# Mutating a minibinder against a Jannaschia Hpt domain-containing protein

Target sequence: MIDTDRLAELESEIGAEDLGFIIAIYLEEADEMLARIDAGLSDEDHARALHFLRSGALNIGLRGVARASAELENSRDVSVPEETARLRTLLEESRVRLGTLLDAA

Starting minibinder, 69 residues: MSVREMAELLVNIIRKLVDSAREKGEMDEEFLERLFDLIPIQKFFLYRKGNGDEEIIRLYDRGVEEIFN

The site lay across helices of the Hpt domain-containing protein from Jannaschia. Target Ile14, Phe21, Ile22, Ile25, Tyr26 and Phe52 supplied hydrophobic surface, while Glu13, Asp18, Glu28, Glu29 and Glu32 supplied negative charge. The binder met this site with its first two helices.

All structures and outcomes were computed, with each effect taken from the score of a predicted interface and none confirmed by experiment. Every mutation was made in the binder, and each round was compared with the parent sequence, the best design up to that point.

## Round 1: Ser20Ala

Ser20, in helix 1, rested against target Glu13. Replacing it with alanine left predicted affinity about level, and the parent sequence was kept. Alanine made the same contact, suggesting that the hydroxyl added little.

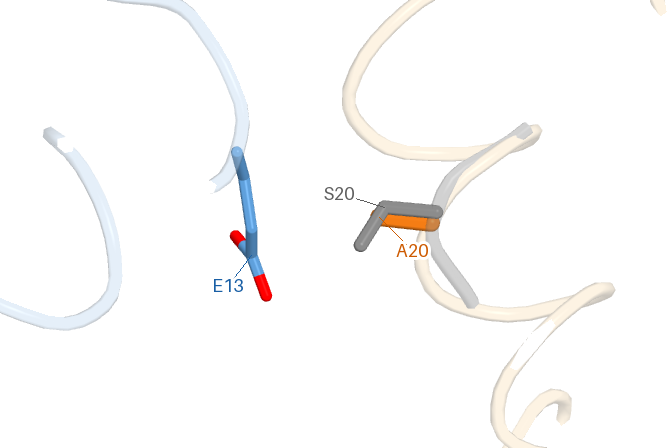
Ser20Ala beside target Glu13, with the old side chain gray, the new one orange and the target blue. Only one of the repeated predictions is pictured each time, with dashes for its possible hydrogen bonds; the text follows the consensus of the predictions, so the two can differ.

## Round 2: Ile41Tyr

Ile41, in helix 2, sat among target Tyr26, Glu29 and Phe52. Tyrosine there was predicted to impair binding and was discarded. It kept those neighbours, but binder Phe45 lost target Glu28, so the bulkier ring may have disturbed nearby packing.

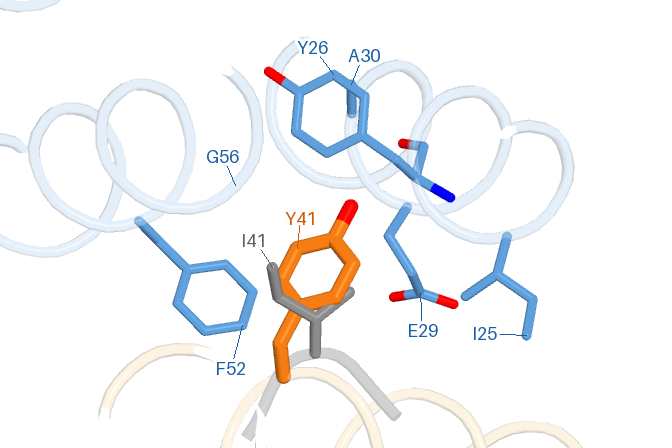
Ile41Tyr among target residues including Tyr26, Glu29 and Phe52.

## Round 3: Leu10Ile, Ile13Leu, Leu38Phe and Phe44Leu

In helix 1, Leu10 touched target Phe21 and Ile25, and Ile13 touched target Ile14, Asp18 and Ile22. In helix 2, Leu38 grazed target Asn59 and Phe44 met target Phe52. The combined mutant was far inferior by the score and was dropped. It could not be placed reliably on the target. All four side chains remained hydrophobic, which suggests that shape mattered too.

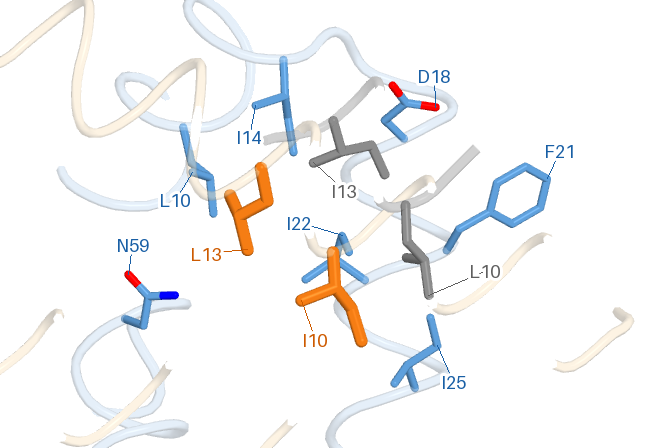
Ile13Leu and Leu10Ile with target residues including Ile14, Phe21, Ile22 and Ile25.

## Round 4: Val3Ile, Asp28Asn, Phe44Pro and Asn51Gly

Val3 in helix 1 and the loop residues Asp28 and Asn51 had no stable target partners, whereas Phe44 lay against target Phe52. Predicted affinity fell sharply, and the parent sequence stood. Pro44 only brushed target Glu29, and binder Arg48 lost its salt bridge to target Glu32. Proline, which interrupts helical hydrogen bonding, is a plausible cause, though it was not tested alone.

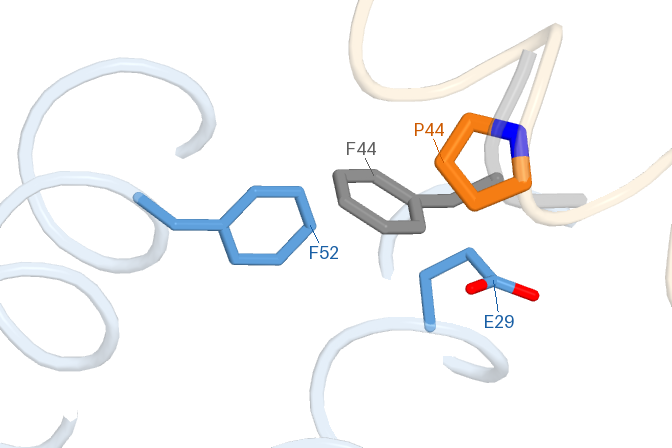
Phe44Pro near target Glu29 and Phe52.

## Round 5: Arg48Met

Arg48, in helix 2, formed salt bridges with target Glu28, Glu29 and Glu32. Methionine was predicted to impair binding severely and was rejected. It found no lasting partner. Binder Phe44 gained target Met33, but Ile41 lost target Tyr26 and Glu29, and Arg34 lost its backbone hydrogen bond to target Asn59. The positive charge probably anchored helix 2 to the acidic cluster.

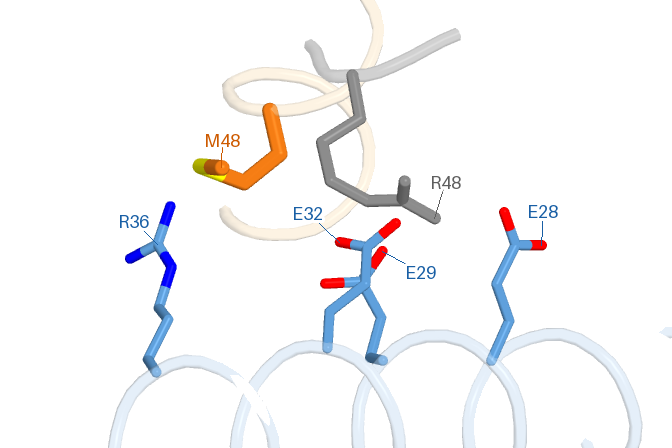
Arg48Met with target Glu28, Glu29, Glu32 and Arg36.

## Round 6: Leu38Ile

Leu38 made only glancing contact with target Asn59. Its isomer, isoleucine, scored about the same and was not adopted. Ile38 settled against that asparagine, perhaps offsetting losses elsewhere: binder Arg34 parted from target Arg6 and Asn59, and Ile41 from target Tyr26.

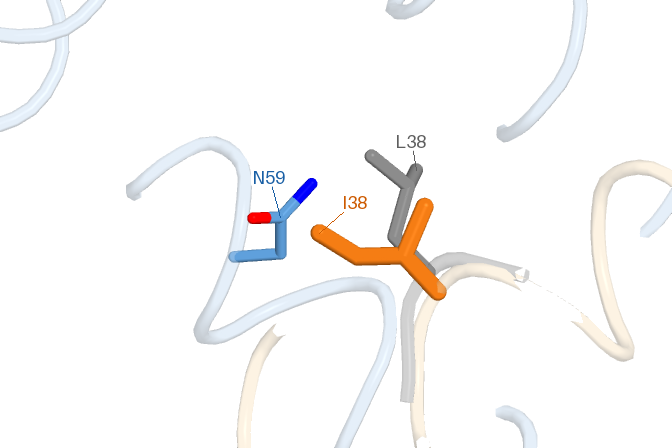
Leu38Ile beside target Asn59.

## Round 7: Pro40Glu, Ile41Val, Phe44Ala and Phe45Tyr

All four positions lay in helix 2. Pro40 had no regular partner, Ile41 touched target Tyr26, Glu29 and Phe52, Phe44 met target Phe52, and Phe45 covered target Ile25, Glu28 and Glu29. Predicted affinity rose, and this variant became the parent sequence.

Glu40 skimmed target Phe52, which Val41 and Ala44 still contacted. Val41 gave up target Glu29 and Tyr45 gave up target Glu28, while binder Leu38 gained target Ile22. Removing proline and trimming bulk may have seated the helix better, but no single mutation can be credited.

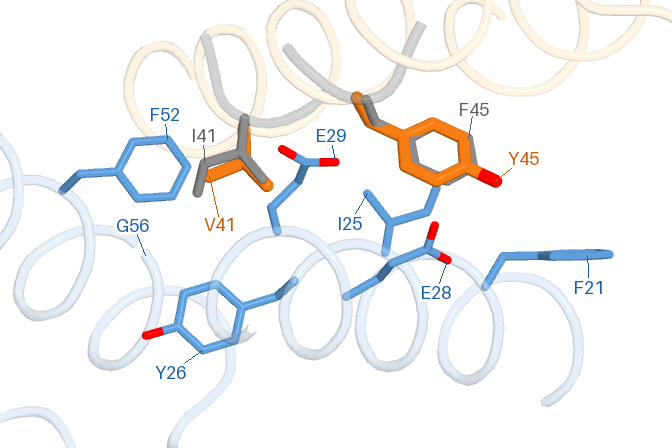
Ile41Val and Phe45Tyr with target residues including Ile25, Tyr26, Glu29 and Phe52.

## Round 8: Lys16Arg, Glu40Asp, Tyr45Phe and Lys49Arg

Lys16, in helix 1, hydrogen-bonded to the backbone of target Ile14 and paired with target Asp18. Glu40 skimmed target Phe52, Tyr45 touched target Ile25 and Glu29, and Lys49 paired with target Glu28. Predicted binding was essentially unchanged, so the parent sequence remained.

Both arginines preserved the lysines' interactions, as suits an exchange of like charges. Asp40 disengaged, Phe45 added target Glu28, and binder Ser20 hydrogen-bonded to target Glu13. Other losses, including binder Arg48's bridge to target Glu32, may have balanced the gains.

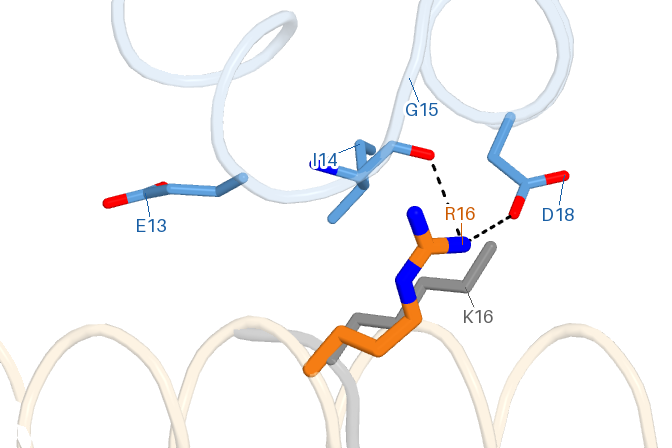
Lys16Arg with target Glu13, Ile14, Gly15 and Asp18.

## Round 9: Leu10Ala, Asp37Asn, Leu38Asp and Ala44Glu

Binder Leu10, Asp37, Leu38 and Ala44 contacted target Ile25, Ser55, Ile22 and Phe52, respectively. The variant was inferior by the score and was set aside. Ala10 no longer held the target, Asn37 kept target Ser55, and Asp38 hydrogen-bonded to target Asn59. Glu44 approached the like charge of target Glu29. Both repulsion and lost hydrophobic contact could have contributed.

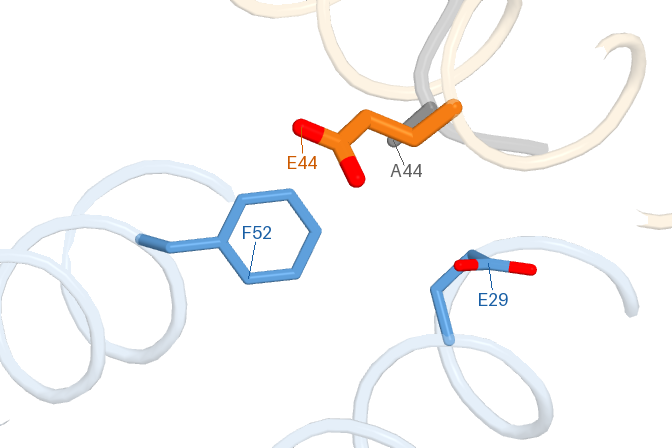
Ala44Glu near target Glu29 and Phe52.

## Round 10: Ile39Met

Ile39, in helix 2, had no persistent contact with the target. Methionine was predicted to improve binding and was carried into the parent sequence. It also lacked a target partner, although binder Val41 gained target Glu29. The benefit was presumably indirect, and the contacts do not fully explain it.

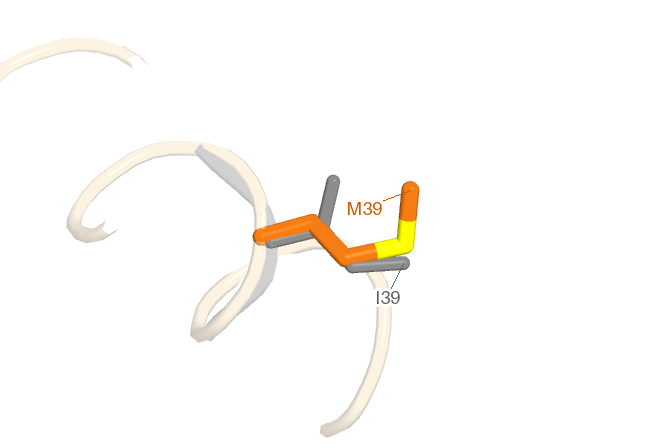
Ile39Met, with no target residue near enough to draw.

## Round 11: Leu10Val, Ser20His, Lys24Asp and Leu38Pro

Leu10 and Leu38 met target Ile25 and Ile22, respectively. Ser20 touched target Glu13, with which binder Lys24 formed a salt bridge. Predicted affinity fell steeply, and the mutations were discarded. Val10 shifted to target Phe21, His20 kept its neighbour, and Asp24 lost the bridge. Pro38 met target Asn59, whose backbone hydrogen bond with binder Arg34 disappeared. The charge reversal and the helical proline are both suspects.

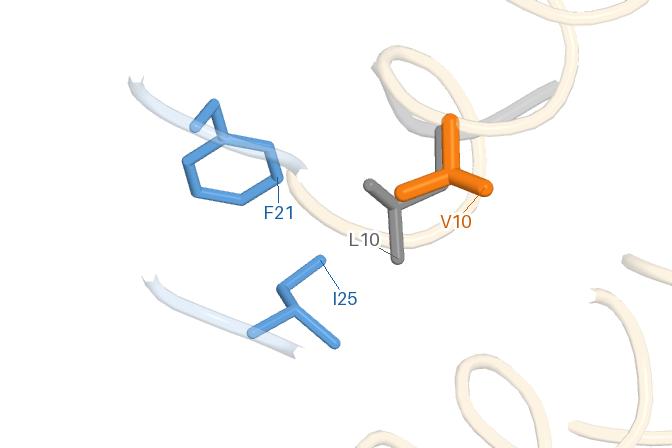
Leu10Val with target Phe21 and Ile25.

## Round 12: Ile13Val, Asp37Asn, Leu38Ile and Ala44Arg

Ile13 nestled among target Ile14, Asp18 and Ile22, while binder Asp37, Leu38 and Ala44 met target Ser55, Ile22 and Phe52, respectively. By the score this set was far inferior, and it was not retained. No dependable binding arrangement emerged, so contacts cannot identify the cause.

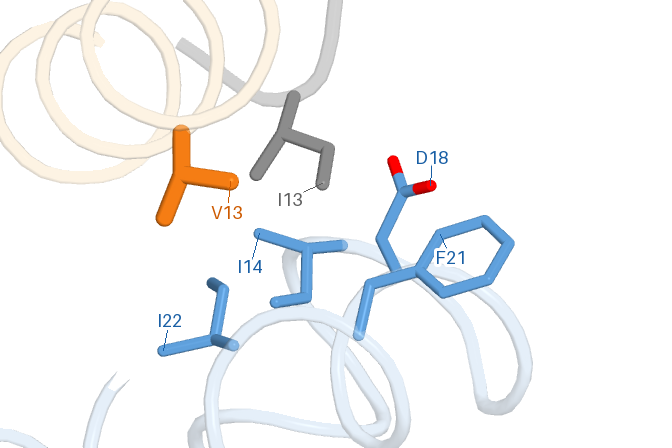
Ile13Val with target Ile14, Asp18, Phe21 and Ile22.

## Round 13: Ser20Ala

Ser20 still lay against target Glu13 in the updated parent sequence. Alanine again made no appreciable difference to predicted affinity and was not kept. The contact survived, consistent with a dispensable hydroxyl.

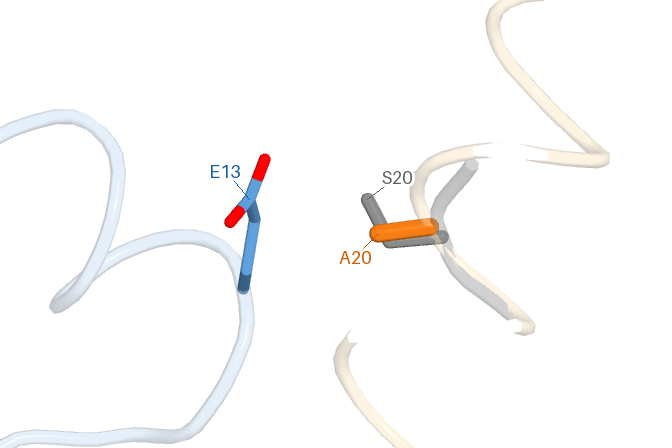
Ser20Ala next to target Glu13.

## Round 14: Lys49Val

Lys49, in helix 2, formed a salt bridge with target Glu28. The valine mutant scored on a par with the parent sequence, which stayed. Val49 left the interface, and binder Arg48 lost its packing against target Glu28 and its bridge to target Glu32. These interactions appeared to be expendable.

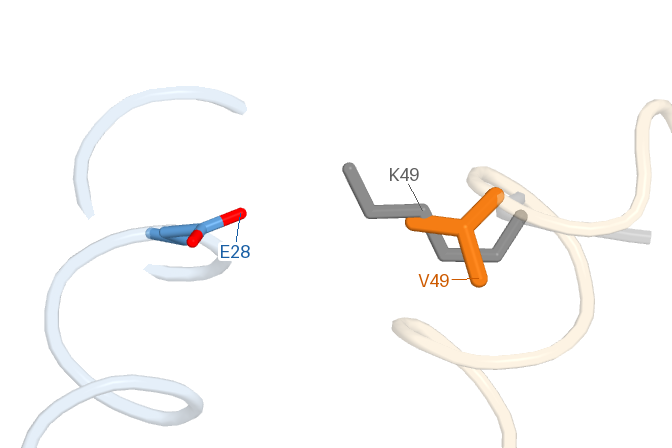
Lys49Val beside target Glu28.

## Round 15: Ile13Val, Leu38Ile, Tyr45Phe and Arg48Ala

Ile13 touched target Ile14, Asp18 and Ile22, and Leu38 shared target Ile22. Tyr45 met target Ile25 and Glu29, and Arg48 bridged the target's glutamate cluster. Together the mutations were predicted to impair binding greatly, and none was kept.

Val13 retained its partners, Ile38 moved to target Asn59, and Phe45 added target Glu28. Ala48 merely grazed target Glu29, and binder Arg34 lost its backbone hydrogen bond. Given round 5, removal of Arg48 is the likeliest explanation.

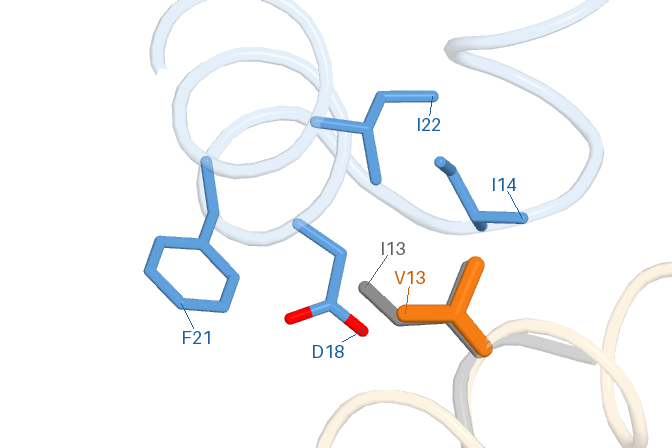
Ile13Val amid target Ile14, Asp18, Phe21 and Ile22.

## Round 16: Phe36Ala

Phe36, in helix 2, did not consistently reach the target. With alanine, predicted affinity held about steady, and the parent sequence was retained. Ala36 also stayed out of the interface, suggesting that the ring contributed little there.

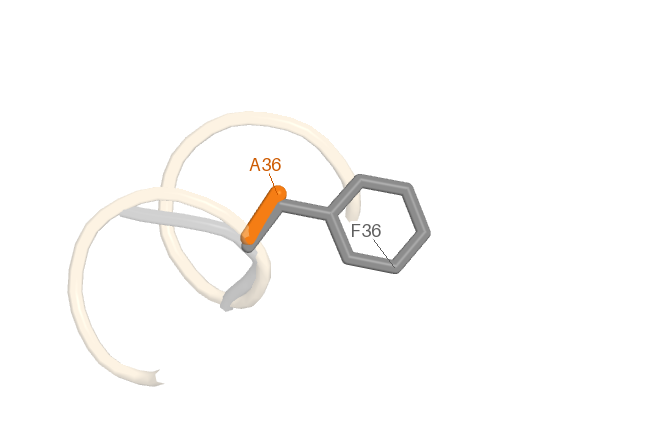
Phe36Ala, with no target residue in drawing range.

## Round 17: Met1Pro

Met1, in the binder's N-terminal loop, had no stable target contact. Proline was about neutral by the score and was not adopted. It gained no partner and probably had no helix to disrupt.

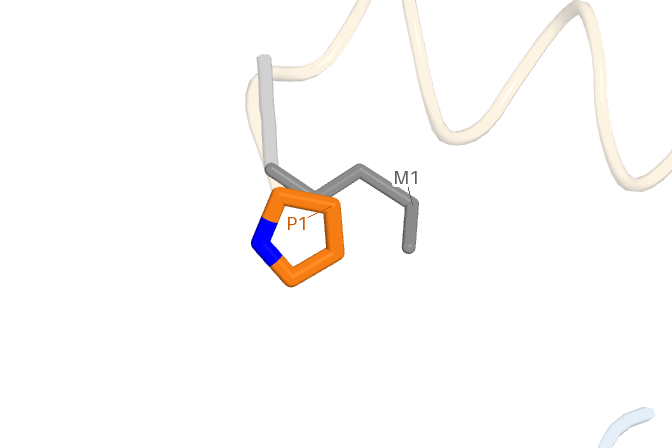
Met1Pro, with no target residue close enough to show.

## The resulting design

The best design came from round 10. It carried Ile39Met, Pro40Glu, Ile41Val, Phe44Ala and Phe45Tyr, was superior to the start by the score, and had a confidently predicted interface.

Final sequence: MSVREMAELLVNIIRKLVDSAREKGEMDEEFLERLFDLMEVQKAYLYRKGNGDEEIIRLYDRGVEEIFN

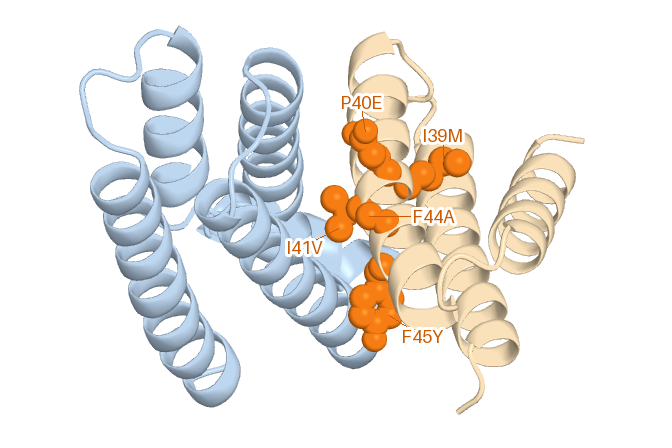
The final complex, with the target pale blue, the binder pale orange and the mutated side chains as orange spheres.

## What the predictions favor

The clearest preference was for arginine at binder position 48, facing target Glu28, Glu29 and Glu32. The neighbouring charge at 49 was optional. On helix 1, lysine or arginine at 16 complemented target Asp18, and Lys24 complemented target Glu13.

Hydrophobic binder residues Leu9, Leu10, Ile13, Leu17 and Leu38 covered target Ile14, Phe21, Ile22 and Ile25. Every variant altering binder position 10 or 13 scored worse, though always alongside other mutations. On helix 2, the predictions favor Met39 and the combination of Glu40, compact Val41 and Ala44 against target Phe52, and an aromatic residue at 45.

They disfavor removing Arg48 or placing tyrosine at 41. Less certainly, because the evidence came from combined mutations, they argue against proline at binder positions 38 or 44 and against acidic residues at 24 or 44, near the target's own negative charges.